Side-chain replacements in a minibinder against 5-hydroxyisourate hydrolase

The surface that the binder covered on bacterial 5-hydroxyisourate hydrolase was made of strands and adjoining loops from near both ends of the enzyme's chain. It mixed hydrophobic side chains with polar and charged ones. The binder was a 69-residue miniprotein that met this surface with a loop and its first helix. Every structure described here, and every gain, loss or lack of change, was computed rather than measured.

Target sequence: MATLTSHTLNGTDGTHAGEIPVTLTNLTTSTVTFTAQMDEGGRLSENIDAKDIDPDAMYELVFDTAGYWAARNMPAAVTQIALRFAMTDPEGAYHMPVILNPNSYSMWTSR

Starting binder sequence: SIEITLNPEFFDDRSELYQMAQHRILNLLEEFGKNEEIRFKFINVESEEEEREIRERLQKILEEARKQQ

Predicted starting complex, target first:
């Protein structure tokens, strides 16, 4: 079983960024693996059955950030963040943290 | 001078805190120039020893960020 985790943080004030819709898609098959929402602390934790992971596929995790900025009356040029990666170990742990601003973002992974 | 407020309660660990600090430092230096004075304010850091450790790391991050300008 693979685990996919993320933490979204607000880069304008150094707080967490919660309740952002996210979608993981297998781009190779054009199928949605899951849809979810970041919790109010900006965290995501999803388990994916190893049999449902294609280690050769390209996956895409999309954060729909437009609503987050709109609720705060902040104009934003970046309204969606799409991270593309492989999950070559179907039993792996994958962590995708993001710091978001209206016009930029930072991403890193701890592996 | 520009002040960056950091509250460890929003981060899973120190690594996230330092990534946020770097992110905000780089953005501020880009907007205001590499010689802009940046000060750090801490909330919910309970010991002077812990605050001093964090400040030391942040100063290194700031120094590295200025070299990249």
């Amino acid at each position: 079983m693979a685990t996919l985790t993320s933490h979204t943080l607000n880069g304008t004030d150094g707080t967490h960024a919660g309740e952002i819709p996210v979608t993981l898609t297998n781009l190779t098959t054009s199928t949605v693996t899951f849809t979810a929402q970041m919790d109010e602390g900006g965290r995501l934790s999803e388990n994916i059955d190893a049999k449902d992971i294609d280690p050769d596929a390209m996956y895409e995790l999309v954060f729909d950030t437009a609503g987050y900025w709109a609720a705060r009356n902040m104009p934003a040029a970046v309204t969606q963040i799409a991270l593309r990666f492989a999950m070559t170990d179907p039993e792996g742990a994958y962590h995708m943290p993001v710091i978001l601003n209206p016009n930029s973002y930072s991403m890193w992974t701890s592996r | 001078s520009i002040e960056i407020t950091l509250n460890p309660e929003f981060f899973d660990d120190r690594s996230e805190l330092y990534q946020m600090a770097q992110h905000r430092i780089l953005n501020l230096l880009e907007e205001f120039g590499k010689n802009e004075e940046i000060r750090f304010k801490f909330i919910n850091v309970e010991s002077e020893e812990e605050e001093r450790e964090i400040r030391e790391r942040l100063q290194k991050i700031l120094e590295e960020a200025r070299k990249q300008q």

In the binder's loop, Phe10 lay against target Thr15 and His16, Phe11 touched target Leu9, and Asp12 formed a salt bridge with target Arg43. The binder's first helix added Glu16, Gln19, Met20, His23 and Arg24 to the interface. Each variant was made from the best design so far, called the parent, and compared with it.

The first variant carried H23N, and its predicted affinity was about the same as the parent's. His23 had rested against target Ile99 and Ser106 and hydrogen-bonded to Asn101 and Ser106. The smaller asparagine gave up Ser106, kept Ile99 and Asn101, and bonded to the backbone of target Gly11. New hydrogen bonds from binder Ser15 to target Trp108 and from binder Asn27 to target Asn101 may have helped balance the exchange. The parent was kept.

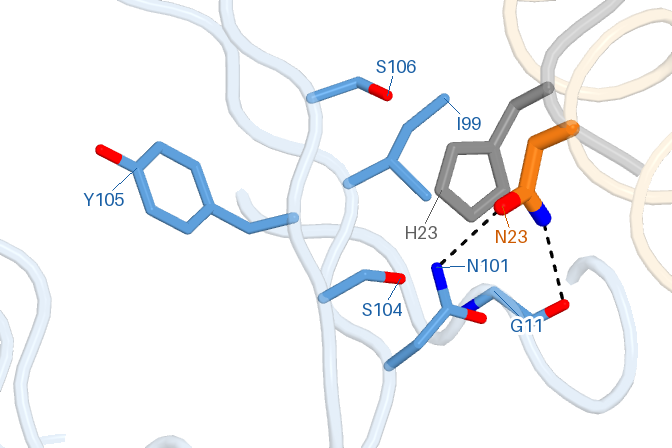
H23N is shown with the old side chain in gray, the new one in orange, and target residues including Gly11, Ile99, Asn101 and Ser106 in blue. Only one of the repeated predictions is pictured each time, with dashes for its possible hydrogen bonds; the text counts only contacts that most of the models share.

Pairing Q19H with K60E left the modelled interaction essentially unchanged. Histidine at binder position 19 leaned on target Trp108, as glutamine had, and binder His23 gained packing against target Asn101. Position 60, in the binder's second helix, made no lasting target contact with either charge. The pair was not adopted.

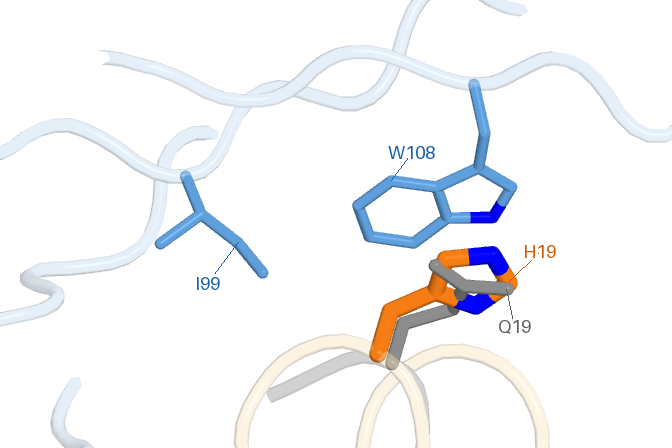
Q19H is shown beside target Ile99 and Trp108.

The variant with D12N and Q19S was a much poorer predicted binder. It could not be placed reliably on the target, so its new contacts were unknown. Asparagine removed the charge that had paired with target Arg43, and serine offered less reach toward target Trp108. Either loss could have been responsible.

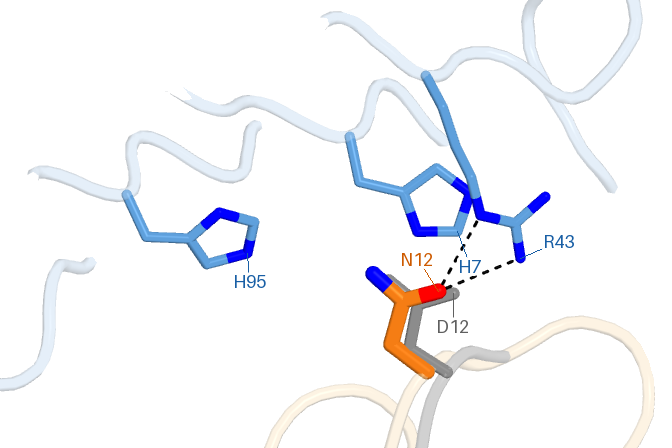
D12N is shown with target His7, Arg43 and His95.

With Q19L alone, predicted affinity fell sharply. Leucine still lay against target Trp108, so the contacts did not explain the fall. A hydrophobic residue can seem a natural partner for tryptophan, but a branched aliphatic group may have fitted this spot less well than glutamine's flat, polar amide.

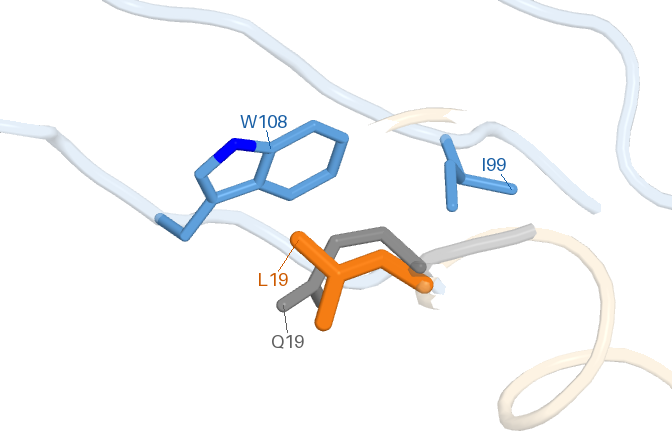
Q19L appears next to target Ile99 and Trp108.

D12G together with Q19R made the modelled interaction far weaker, and no dependable bound arrangement emerged. Glycine could not form the salt bridge to target Arg43 and may have loosened the binder's loop, while arginine brought a long, charged side chain to the position beside target Trp108. Their effects could not be separated.

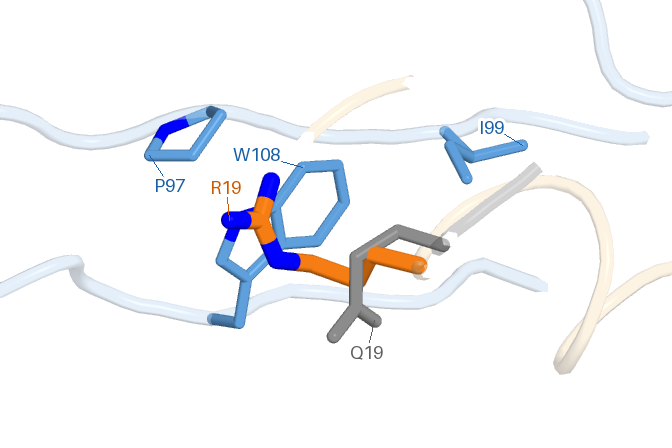
Q19R is shown near target Pro97, Ile99 and Trp108, with the variant laid onto the parent's pose.

The replacement E16M gave a much poorer predicted binder, whose position on the target was uncertain. Binder Glu16 had hydrogen-bonded to target His7 and lain against both His7 and Trp108. Methionine has a similar reach but no carboxylate, which suggested that packing alone was not enough here.

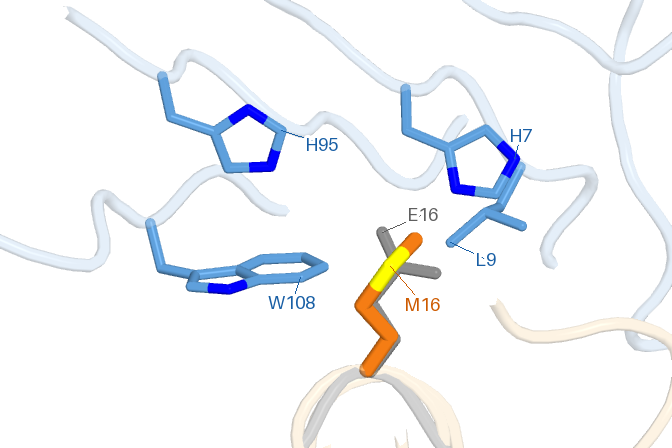
E16M is overlaid on the parent's pose among target His7, Leu9, His95 and Trp108.

Further along the first helix, N27M lowered predicted affinity greatly. Binder Asn27 had only grazed target Asn101 and Ser104, yet the methionine variant had no convincing placement. A longer, nonpolar side chain may have been hard to accommodate beside these polar residues, so a light contact should not be read as room to spare.

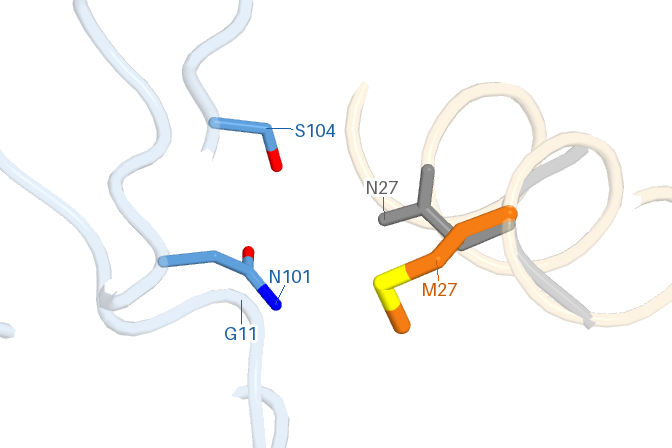
N27M is superimposed on the parent's pose near target Gly11, Asn101 and Ser104.

Q19H was then made on its own, and predicted affinity rose. Like glutamine, the histidine rested on target Trp108. Its flat, polar ring plausibly matched the indole better, a reading consistent with the poor result for leucine. The earlier neutral pairing now suggested that K60E had offset this benefit, although no direct contact showed how. The Q19H variant became the parent.

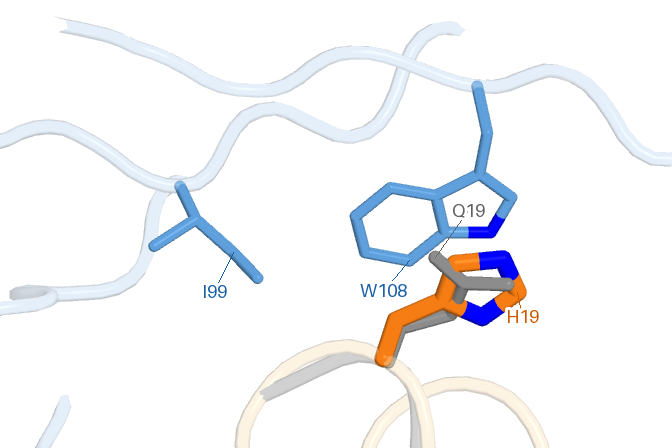
Q19H is drawn with target Ile99 and Trp108.

In the binder's loop, E9K made the modelled interaction much weaker and left the complex without a reliable arrangement. Glu9 had no persistent target contact, so no lost contact accounted for this. The charge reversal might have disturbed the loop that presented binder residues 10 to 12.

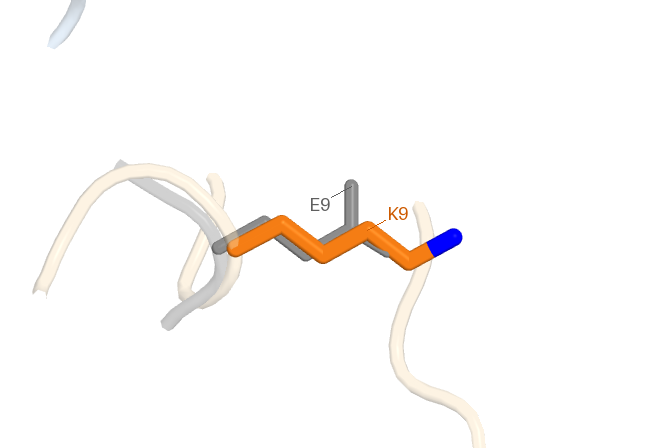
E9K is shown with no target residue close enough to be drawn.

The E16Q variant was a far poorer predicted binder and could not be positioned with confidence. In the parent, Glu16 hydrogen-bonded to target His7 and fitted against His7, Leu9 and Trp108. Glutamine preserves the shape and can still form hydrogen bonds, so this result, taken with E16M, pointed to a need for the negatively charged carboxylate.

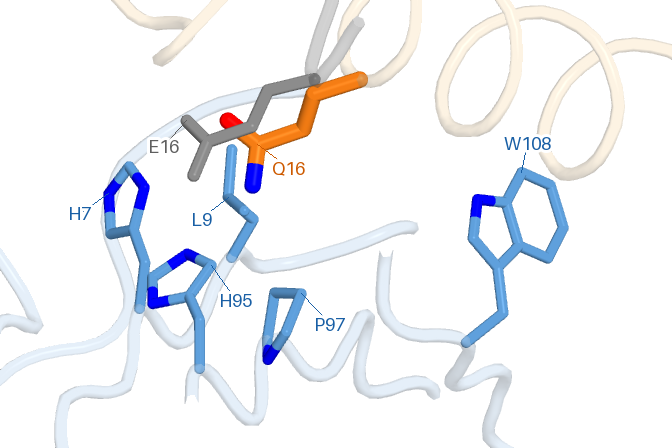
E16Q is shown among target His7, Leu9, His95, Pro97 and Trp108.

With E31K, in the binder's first helix, the modelled interaction got stronger. Neither glutamate nor lysine touched the target consistently, leaving the gain unexplained by contacts. A change in the helix's charge balance or in longer-range electrostatics was possible. The replacement was carried forward alongside Q19H.

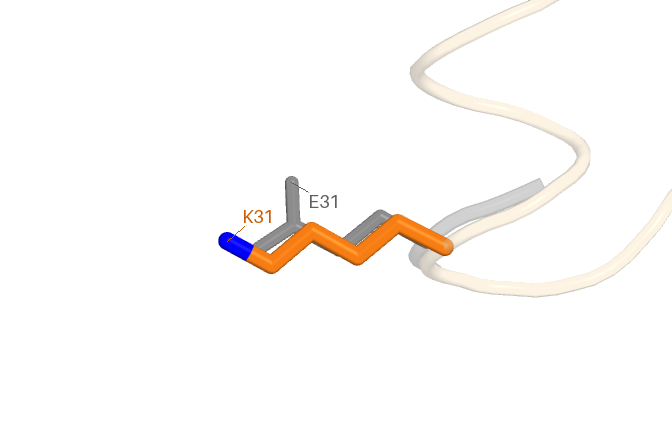
E31K is shown with no target residue close enough to be drawn.

H23N was tried on this new parent, and predicted affinity held roughly level. Asparagine lost histidine's contacts with target Tyr105 and Ser106, retained Ile99 and the bond to Asn101, and reached the Gly11 backbone. Binder Ser15 and Asn27 again bonded to target Trp108 and Asn101, respectively, and binder Arg24 met target Thr12. These gains apparently only made up for the losses, and His23 stayed.

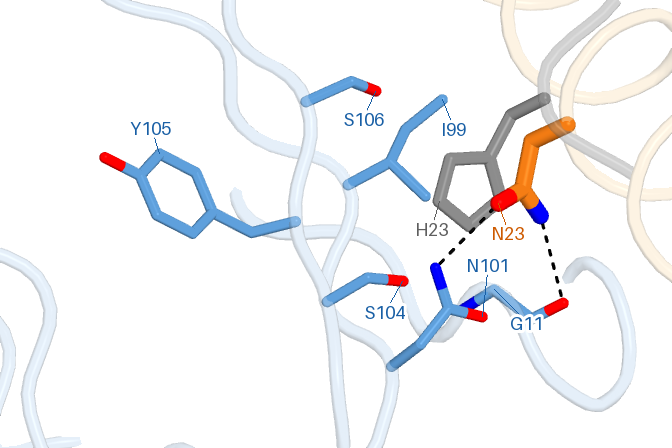
H23N is drawn with target Gly11, Ile99, Asn101, Ser104, Tyr105 and Ser106.

The neighbouring loop replacements F10Y and F11M produced a better predicted binder. Tyrosine kept the ring contact with target Thr15 and His16, and methionine took over the contact with target Leu9. Elsewhere, binder Asp12 gained packing against target His7, binder His23 reached target Gly11, and binder Asn27 hydrogen-bonded to target Ser104. A more polar ring and a more flexible hydrophobic side chain may have let the binder settle more closely, though neither could be credited alone. Both entered the parent.

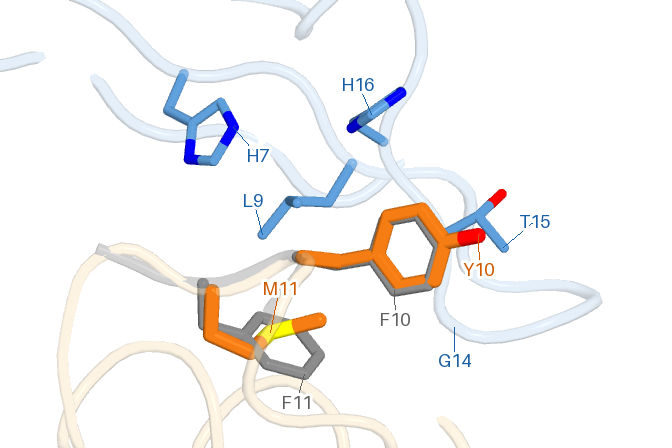
F10Y and F11M are shown with target His7, Leu9, Gly14, Thr15 and His16.

Combining Q22R with H23N made little difference to predicted affinity. Binder position 22 had no stable target contact before or after. Asn23 kept target Gly11, Ile99 and Asn101 as partners and added a bond to the Gly11 backbone, but lost Tyr105 and Ser106. Binder Asn27 switched its hydrogen bond from target Ser104 to Asn101, and binder Arg24 lost its packing against target Gly11. The parent was retained.

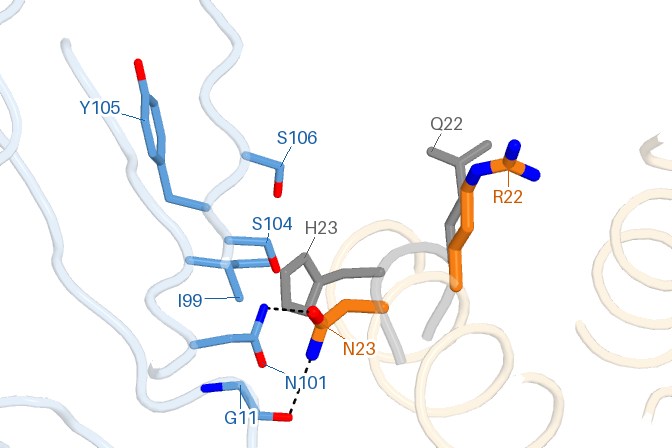
H23N and Q22R are shown with target residues including Gly11, Ile99, Asn101 and Ser106.

H23N by itself, on the same parent, also left the modelled interaction about as strong as before. Asparagine again bonded to target Asn101 and the Gly11 backbone and touched Ile99, with the same shifts at binder Arg24 and Asn27. This implied that Q22R had contributed little, and that histidine and asparagine offered comparable ways of meeting this polar patch. The parent did not change.

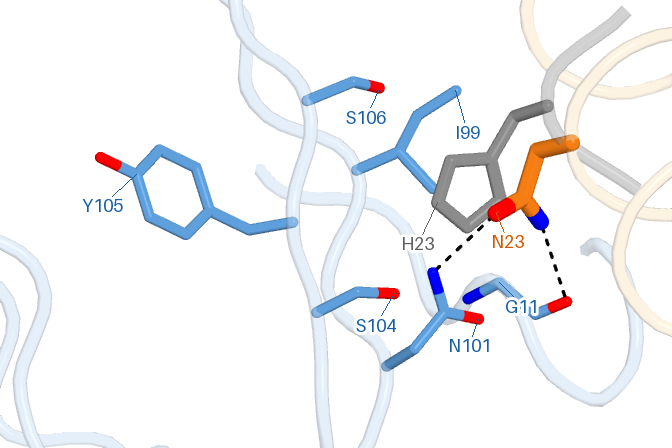
H23N appears among target Gly11, Ile99, Asn101, Ser104, Tyr105 and Ser106.

When E16R and H19N were introduced together, predicted affinity dropped steeply and no trustworthy complex was obtained. Arginine reversed the charge of the residue that had bonded to target His7, and asparagine removed the ring beside target Trp108. Earlier results at binder position 16 made E16R a likely contributor, but its share could not be isolated.

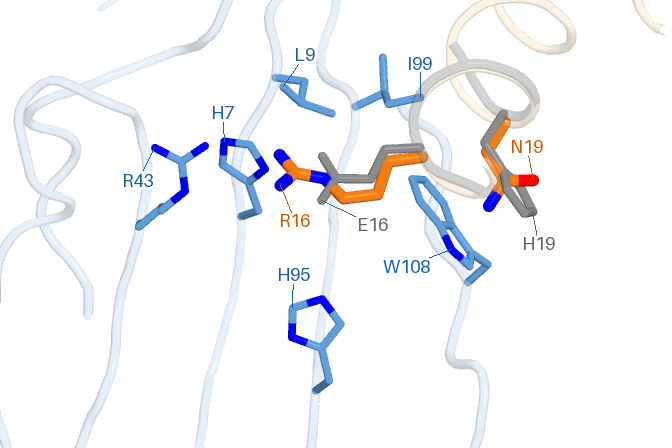
E16R and H19N are laid onto the parent's pose near target residues including His7, Leu9, Arg43 and Trp108.

The variant carrying D12E and R24K was a much poorer predicted binder, although both charges were preserved. Binder Asp12 had bonded to and nestled against target His7 while pairing with Arg43; the longer glutamate lost the salt bridge and only brushed His7. Binder Arg24 had lain along target Gly11, Asp13 and Gly14, whereas lysine just bonded to the Gly11 backbone. Binder His23 also lost touch with that glycine. Length and shape therefore seemed to matter at one or both replaced positions.

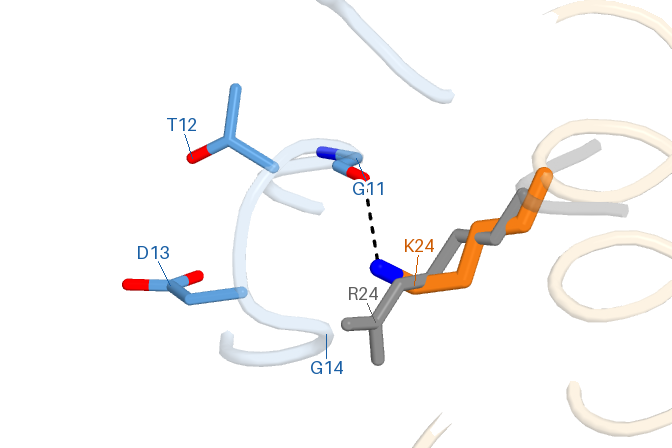
R24K is shown beside target Gly11, Thr12, Asp13 and Gly14.

D12Q with M20S weakened the modelled interaction greatly, leaving the binder's placement unresolved. Binder Met20 had sat among target Leu9, Gly11, Gly14 and Ile99, a largely nonpolar space that small, polar serine would fill poorly. Glutamine also removed the charge facing target Arg43, so either replacement could have done the damage.

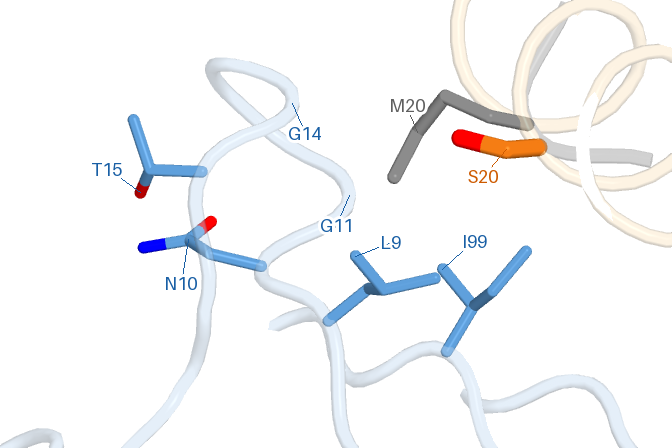
M20S is shown among target residues including Leu9, Gly11, Gly14 and Ile99.

With H19D, predicted affinity fell a long way, and the new contacts could not be established. Aspartate put a short, negatively charged side chain where histidine had rested on target Trp108. It probably covered less of the indole and was costly to shield from water there.

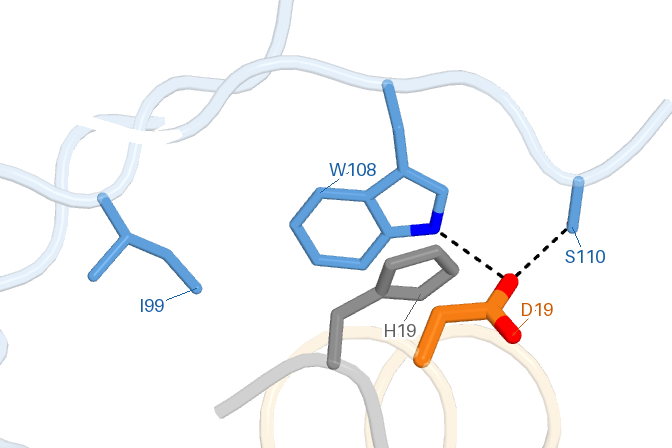
H19D is shown with target Ile99, Trp108 and Ser110.

The best design overall carried F10Y, F11M, Q19H and E31K. It was a far better predicted binder than the starting design, and its interface was modelled with confidence.

Final binder sequence: SIEITLNPEYMDDRSELYHMAQHRILNLLEKFGKNEEIRFKFINVESEEEEREIRERLQKILEEARKQQ

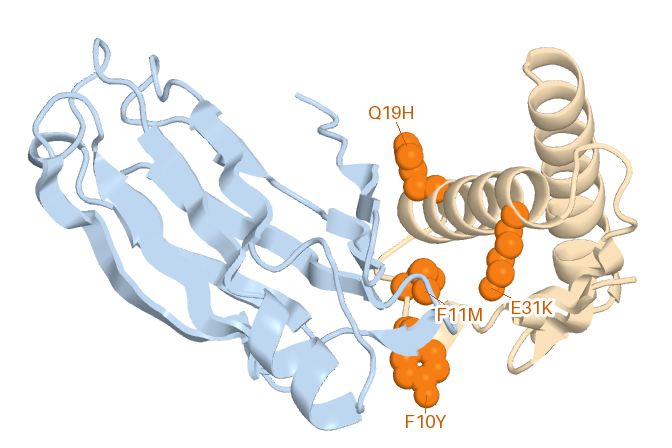
The whole final complex is shown with the target in pale blue, the binder in pale orange, and the side chains that differ from the start as orange spheres.

Taken together, the predictions favored a binder loop with an aromatic residue at position 10 against target Thr15 and His16 and a hydrophobic one at 11 against target Leu9, with tyrosine and methionine the better pair. They also favored aspartate at binder position 12, facing target His7 and Arg43, although it was only ever replaced alongside another residue.

On the binder's first helix, the predictions favored glutamate at 16 for target His7 and the polar ring of histidine at 19 for target Trp108. Position 23 accepted either histidine or asparagine as a hydrogen-bonding partner for target Asn101, and position 27 preferred small, polar asparagine to methionine. Binder Met20 covered target Leu9 and Ile99, and binder Arg24 lay along the target loop around Asp13, though neither was tested alone. The changes to avoid were removing the carboxylate at 16, placing leucine or aspartate at 19, and adding nonpolar bulk at 27. Charges away from direct contact needed judging one at a time, since lysine raised predicted affinity at binder position 31 and sharply lowered it at position 9.